Designing a minibinder against a cold shock domain

The target was a cold shock domain-containing protein from the Terrabacteria group, possibly just one domain of the full protein. The site lay on a face of β-strands, where exposed aromatic side chains sat among charged and polar ones, bordered by loops and a short helical stretch.

Target sequence: MTEIYTGTVKWFNTTMGYGFIVRDDGGGDVYVRFNAIIGDEEQRALLAEQRVEFQLTVGENGPEAHEVRGIE

Starting binder, 93 residues: SKERRKLLRELKKLAKEIIKLAKEAYEILKERGEEEKFKELVEPFVFEDGIDKLEEFVEELEYDENVDDHDLRVLVGVWENFIENLEEFLAEQ

The predicted pose of the binder on its target:
Amino acid sequence: MTEIYTGTVKWFNTTMGYGFIVRDDGGGDVYVRFNAIIGDEEQRALLAEQRVEFQLTVGENGPEAHEVRGIE
Amino acid sequence: SKERRKLLRELKKLAKEIIKLAKEAYEILKERGEEEKFKELVEPFVFEDGIDKLEEFVEELEYDENVDDHDLRVLVGVWENFIENLEEFLAEQ
Repeated sequence: MTEIYTGTVKWFNTTMGYGFIVRDDGGGDVYVRFNAIIGDEEQRALLAEQRVEFQLTVGENGPEAHEVRGIE
Repeated sequence: SKERRKLLRELKKLAKEIIKLAKEAYEILKERGEEEKFKELVEPFVFEDGIDKLEEFVEELEYDENVDDHDLRVLVGVWENFIENLEEFLAEQ
């Protein structure tokens, strides 16, 4: 079973296509790239304070989010 | 803070290197009539039109209170990895 996390977008830069998510469970902030966001390619962006759910992979530079989608 | 200034200085250095290497890669692809492959090369890192804005982005990070040392440290690593990818591309040419 893939573990699903929830959190709040800390910031996301639409020109660069990346940002960070603050985890609800108190873990360290999670890096997110535009290509990890579920949706149409042209609409792959997040907004500060947006609520999201995502999967987590720990890589060379720390945790990174995948399969990111908004939740309201 | 001393750590924040160090990280921002490193990001400024990396931005200049990325811009330089990306321009070299673009010219090679353009000479071959393969300009469309430049997007494929850089989009794992940033939107194609973001390369020329990397230095402006670092300036924005400097004054953004929402961006902390952890975020900056992660970005340094990500930008270093992209430089390695660009260097590998150039070495194969």

All structures here were predicted, and every change in binding came from a computer model's assessment of those interfaces, with nothing measured. Each step altered the best design so far, called the parent sequence, and was compared with it.

The first step, Phe47→Ser, was predicted to be harmless. In a binder loop, the phenylalanine had rested against the target's Met16, Gly17 and Phe34. Serine instead hydrogen-bonded to the target backbone at Thr15, while its own backbone paired with that of Met16. The polar bonds may have offset the lost packing. The parent sequence stayed as it was.

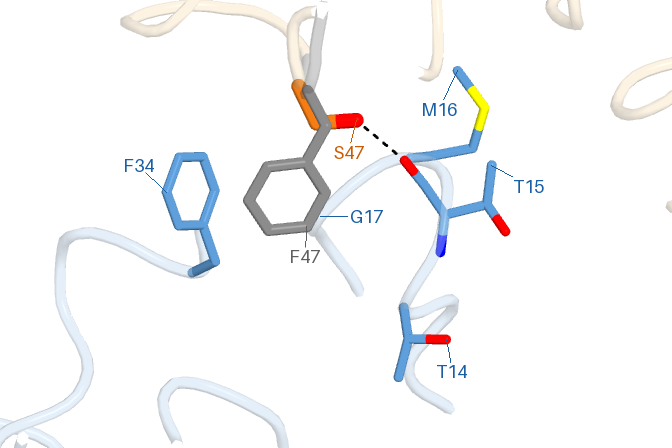
Phe47→Ser near the target's Thr15, Met16, Gly17 and Phe34, with the old side chain in gray, the new one in orange and target residues in blue. In every panel, a dashed line is a polar contact in that particular model; the text follows the consensus of the predictions, so the two can differ.

With Asp68→Lys, predicted affinity fell. This binder loop aspartate had formed a salt bridge with the target's Lys10, though it also lay near the like-charged Asp29. Lysine found no lasting partner, which suggested that the bridge was worth more than relief from that repulsion. Asp68 stayed.

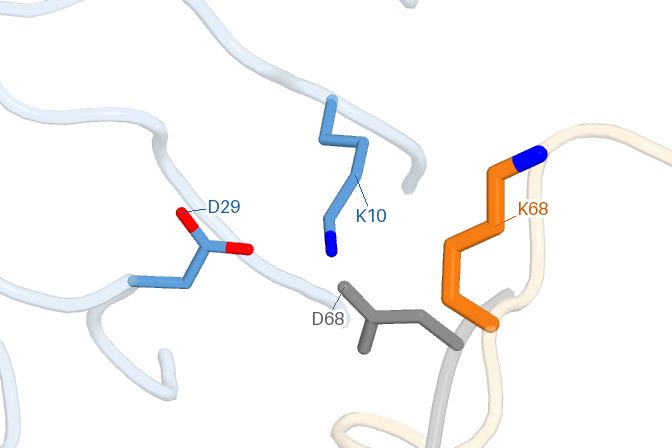
Asp68→Lys with the target's Lys10 and Asp29.

Asp71→Val and Val74→Ile, both in the binder's fourth helix, together gave a much poorer predicted binder. Asp71 had formed a salt bridge with the target's Lys10 and a hydrogen bond to Trp11, while packing against both and Phe20. Valine kept only the Phe20 contact, and the binder's Asp68 also lost its salt bridge. Ile74 met the target's Phe20 and Tyr31 as Val74 had. The lost polar bonds were the likelier cause, although neither substitution was tested alone. Both were dropped.

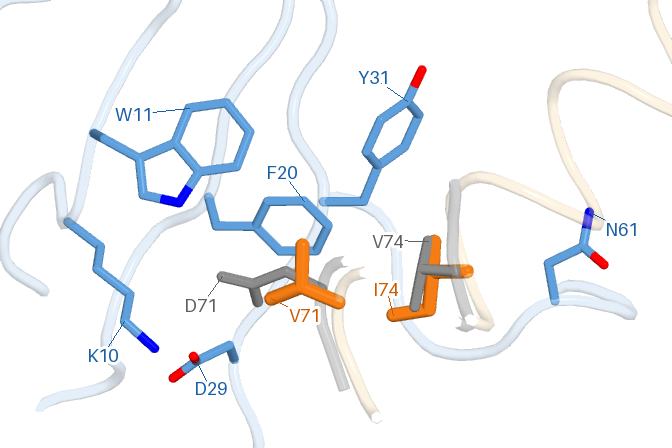
Asp71→Val and Val74→Ile among the target's Lys10, Trp11, Phe20, Asp29 and Tyr31.

Lys53→Arg left predicted affinity about the same. The binder's loop lysine had only grazed the target's Thr15 and Met16, whereas arginine lay against Thr15 and hydrogen-bonded to it. Such a bond at the rim probably gained little over bonding to water, and it was not carried forward.

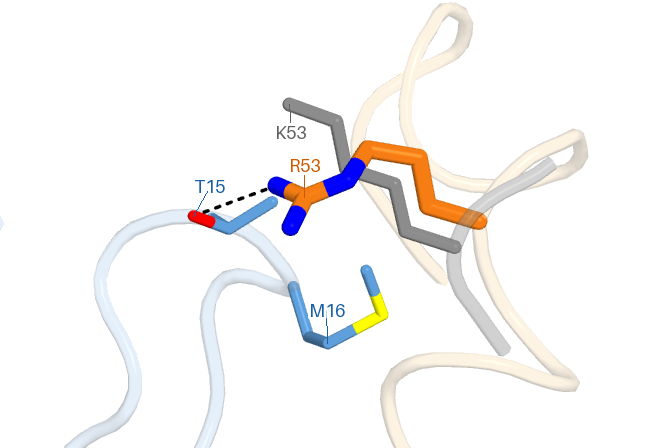
Lys53→Arg beside the target's Thr15 and Met16.

Val67→Met was expected to hurt badly. The binder's loop valine had sat against the target's Trp11, and methionine reached Phe20 as well. However, the binder's Asp71 lost its hydrogen bond to Trp11, and Leu75 lost contact with Phe20. The longer side chain may have crowded its neighbours, so valine remained.

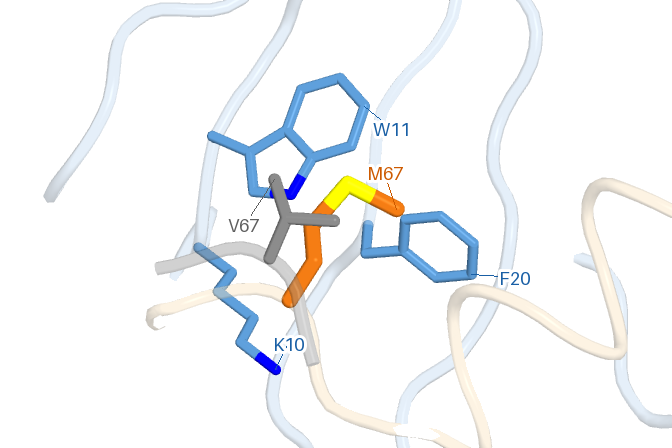
Val67→Met with the target's Lys10, Trp11 and Phe20.

Gly50→Tyr was expected neither to help nor to hurt. Where the binder's loop glycine had scarcely reached the target's Thr15 and Met16, the new ring rested on Thr15. Contacts elsewhere slipped, including a hydrogen bond from the binder's Trp79 to the target's Tyr18, perhaps cancelling any gain. Glycine was retained.

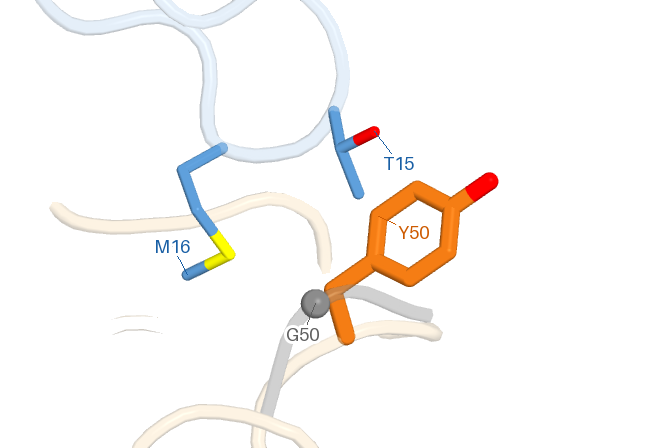
Gly50→Tyr next to the target's Thr15 and Met16.

Leu61→His, in the binder's third helix, and Asn66→Trp, in the following loop, were jointly predicted to diminish binding. Position 61 traded a faint contact with the target's Trp11 for an equally faint one with Asn13. Trp66 packed against Trp11, which the asparagine had only skimmed, and the binder's Trp79 again lost its hydrogen bond. These contacts did not clearly explain the decline. Neither substitution was kept.

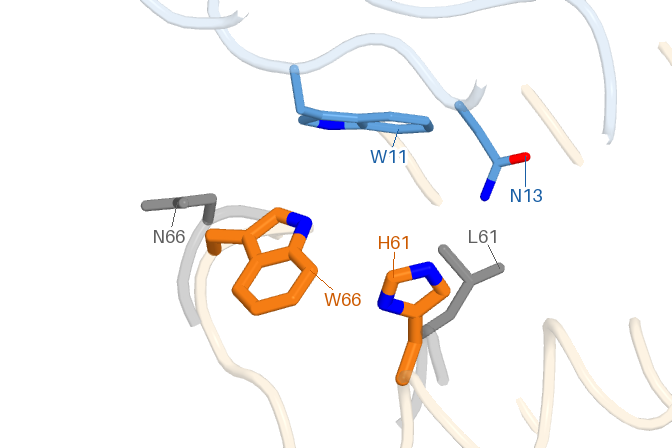
Leu61→His and Asn66→Trp near the target's Trp11 and Asn13.

The pair Leu54→Phe and Asp71→Ser was predicted to be harmful. Phe54, in the binder's third helix, made fuller contact with the target's Met16 than leucine had. Ser71 still touched the target's Phe20 but lost the bonds to Lys10 and Trp11, perhaps because it was too short. This echoed the valine result, though again a second substitution clouded the cause. The pair was set aside.

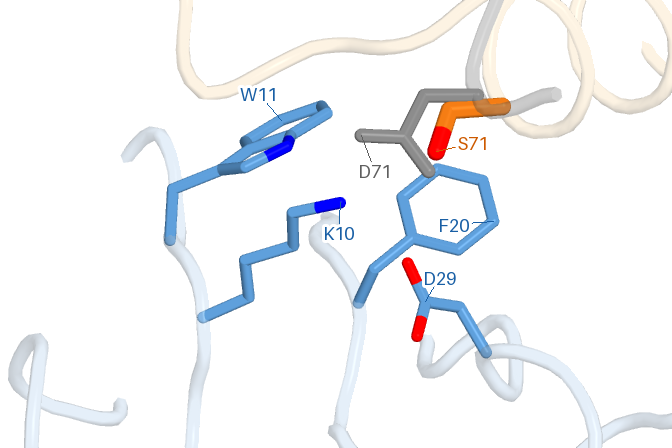
Asp71→Ser with the target's Lys10, Trp11, Phe20 and Asp29.

Phe57→Glu was predicted to boost binding. From the binder's third helix, phenylalanine had packed against the target's Trp11, Asn13, Met16 and Tyr18. Glutamate kept the Met16 contact and hydrogen-bonded to Asn13 and Tyr18. The patch apparently favored a side chain that could accept hydrogen bonds from an amide and a hydroxyl while still offering some carbon for packing. This variant became the parent sequence.

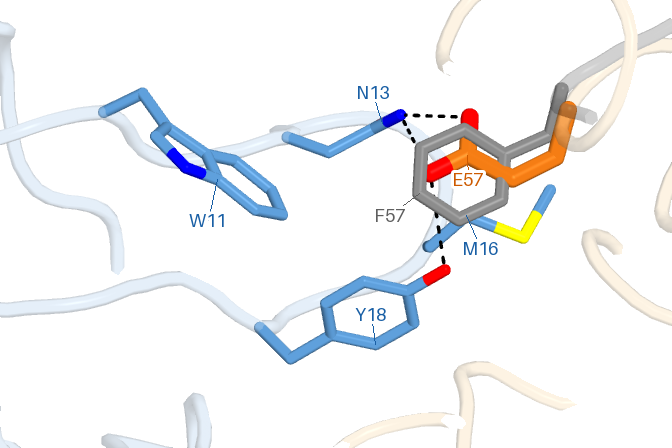
Phe57→Glu among the target's Trp11, Asn13, Met16 and Tyr18.

Predicted affinity fell steeply with Asp71→Arg. The binder's aspartate had bonded to the target's Lys10 and Trp11, but the variant could not be placed on the target with confidence, so its contacts were unknown. A long, positive side chain plausibly fitted poorly beside Lys10 and the aromatic rings. It was discarded.

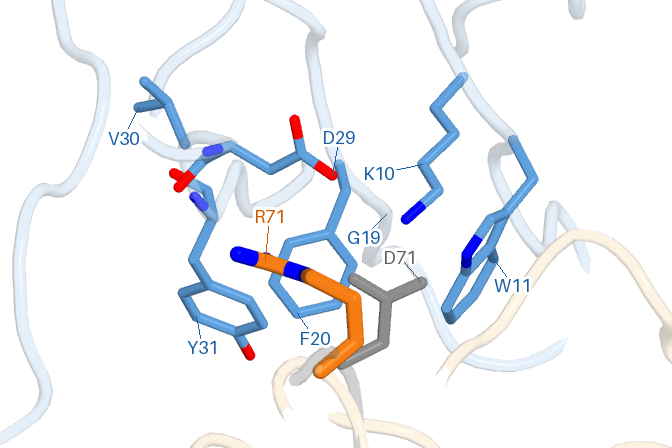
Asp71→Arg, with the variant overlaid on the earlier design's pose, near the target's Lys10, Trp11, Phe20, Asp29 and Tyr31.

Asp71→Asn gave a better predicted binder. Asparagine gave up the salt bridge but hydrogen-bonded to the target's Lys10, Trp11 and Asp29, while still packing against Trp11 and Phe20. An amide is about the size of a carboxylate, yet can both donate and accept hydrogen bonds. It thus appeared to turn Asp29 from a repelling neighbour into a partner. Asn71 joined the parent sequence.

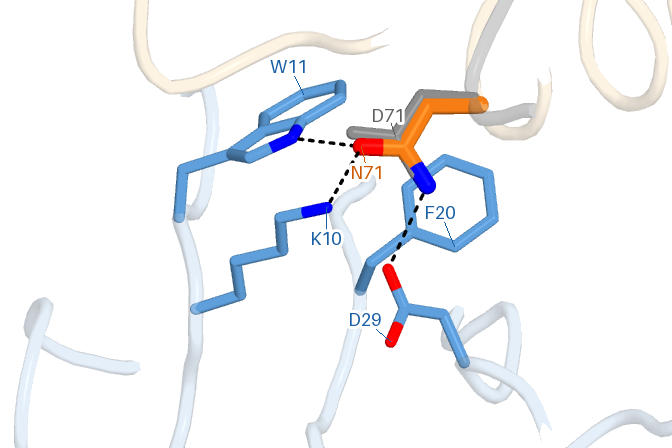
Asp71→Asn with the target's Lys10, Trp11, Phe20 and Asp29.

Together, the binder loop substitutions Pro44→Lys and Phe47→Ser were expected to help. Lys44 preserved the proline's backbone hydrogen bond to the target's Arg33. Ser47 shed the ring's packing but held the backbone bond to the target's Met16. Nearby, the binder's Glu43 exchanged a salt bridge with the target's Arg44 for a backbone hydrogen bond to Asn35. The loop may have settled more comfortably, but Ser47 had been neutral in an earlier background and Lys44 was never tested alone, so neither could claim the credit. Both were carried forward.

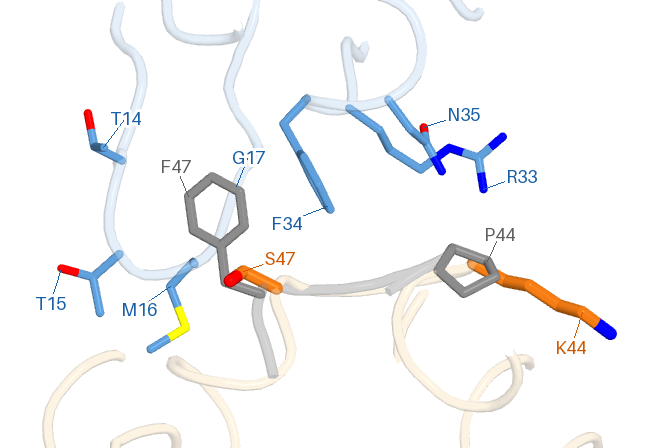
Pro44→Lys and Phe47→Ser near the target's Thr15, Met16, Arg33, Phe34 and Asn35.

Asn71→Gly was predicted to be very harmful. It removed the binder side chain that had linked the target's Lys10, Trp11 and Asp29, and no reliable placement emerged. Glycine also tends to destabilize helices, which may have added to the damage. Asparagine stayed.

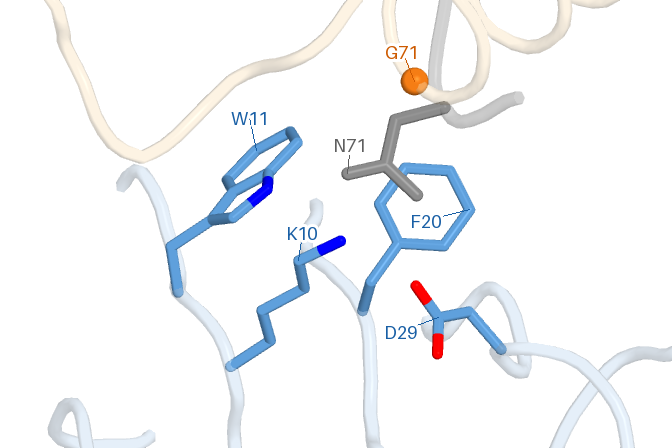
Asn71→Gly with the target's Lys10, Trp11, Phe20 and Asp29.

Leu75→Phe produced a far poorer predicted binder. In the binder's fourth helix, leucine had rested on the target's Tyr18. Phenylalanine also touched Trp11, Phe20 and Tyr31, while the binder's Leu61 lost contact with Trp11. The wider contact did not explain the decline, though the rigid ring may have fitted awkwardly among the target's own. Leucine was retained.

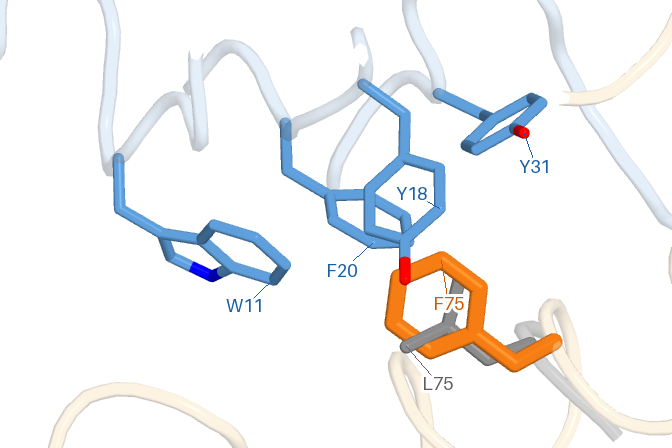
Leu75→Phe among the target's Trp11, Tyr18, Phe20 and Tyr31.

The reversal Glu57→Phe was predicted to diminish binding. The binder's ring regained its packing against the target's Trp11, Asn13, Met16 and Tyr18, but the glutamate's hydrogen bonds to Asn13 and Tyr18 vanished. Seeing the same preference in both directions, in different backgrounds, strengthened the case for those bonds. Glu57 remained.

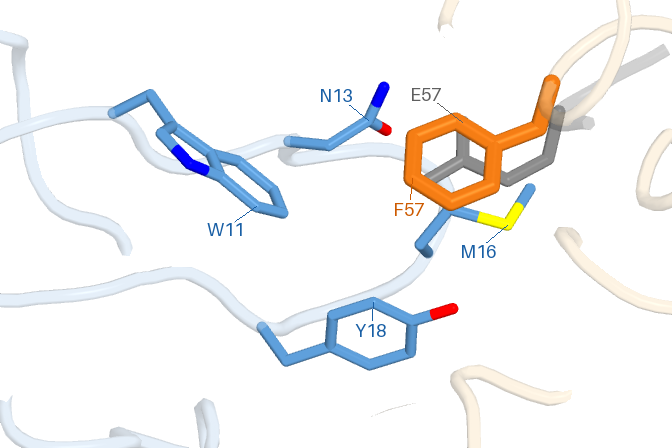
Glu57→Phe with the target's Trp11, Asn13, Met16 and Tyr18.

With Leu75→Glu and Val78→Ser in the binder's fourth helix, predicted affinity dropped sharply. Glu75 touched the target's Trp11 and Tyr18 and hydrogen-bonded to the latter, while the binder's Glu57 lost its bond to that tyrosine. Ser78 replaced valine's packing on the target's Tyr31 with a hydrogen bond. Stripping water from polar groups on this aromatic surface may have cost more than the bonds returned, though the blame could not be divided. Both were rejected.

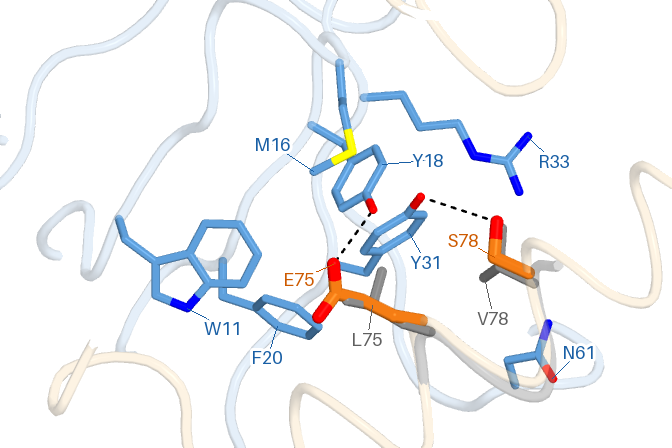
Leu75→Glu and Val78→Ser near the target's Trp11, Tyr18, Phe20 and Tyr31.

Glu60→Asp made little difference to predicted binding. The glutamate, in the binder's third helix, had merely brushed the target's Asn13, and the shorter aspartate had no stable contact. There was seemingly little to lose, and the parent sequence was unchanged.

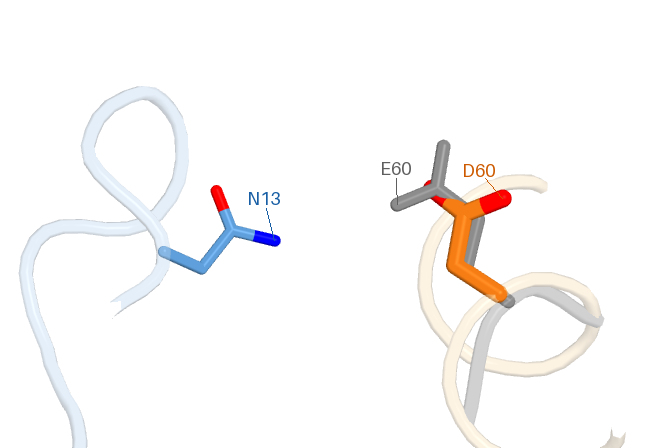
Glu60→Asp beside the target's Asn13.

Val46→Gly was expected to hurt. The binder's loop valine had packed against the target's Tyr18, whereas glycine only skimmed Met16, Gly17 and Phe34. Small gains at the binder's Ser47 and Leu75 apparently could not make up for the missing side chain or a looser loop. Valine was kept.

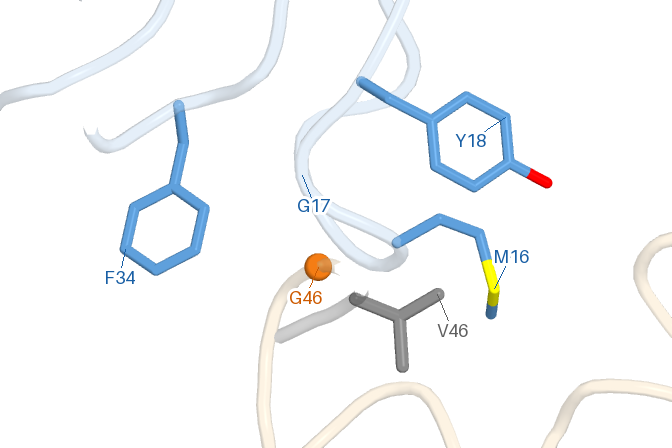
Val46→Gly near the target's Met16, Gly17, Tyr18 and Phe34.

The best design overall carried Pro44→Lys, Phe47→Ser, Phe57→Glu and Asp71→Asn. It was a far better predicted binder than the starting design, and its interface was modelled with confidence.

Final binder: SKERRKLLRELKKLAKEIIKLAKEAYEILKERGEEEKFKELVEKFVSEDGIDKLEEEVEELEYDENVDDHNLRVLVGVWENFIENLEEFLAEQ

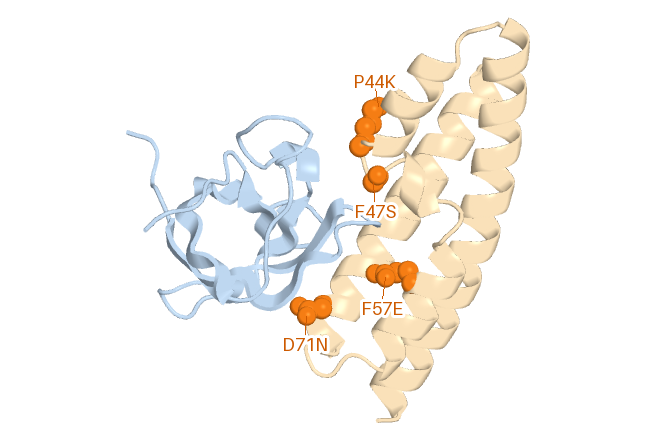
The whole final complex, with the target in pale blue, the binder in pale orange and side chains that differ from the start as orange spheres.

For this target, the predictions favored well-placed polar groups around a snug hydrophobic center. Binder position 71 did best with asparagine, which could bond to the target's Lys10, Trp11 and Asp29 at once. Position 57 preferred glutamate facing the target's Asn13 and Tyr18, and position 68 preferred aspartate beside Lys10. Modest aliphatic side chains covered the target's aromatic rings: the binder's Val67 and Leu61 on Trp11, Val46 and Leu75 on Tyr18, Val74 on Phe20 and Tyr31, and Val78 on Tyr31. The binder's stretch from 43 to 47 added backbone hydrogen bonds to the target's Met16, Arg33 and Asn35, while changes at rim positions 50, 53 and 60 mattered little.

The predictions argued against extra bulk at binder positions 67 and 75, positive charge at 68 or 71, glycine at 46 or 71, and making 75 and 78 polar together. Touching more of the target was no assurance of better predicted binding.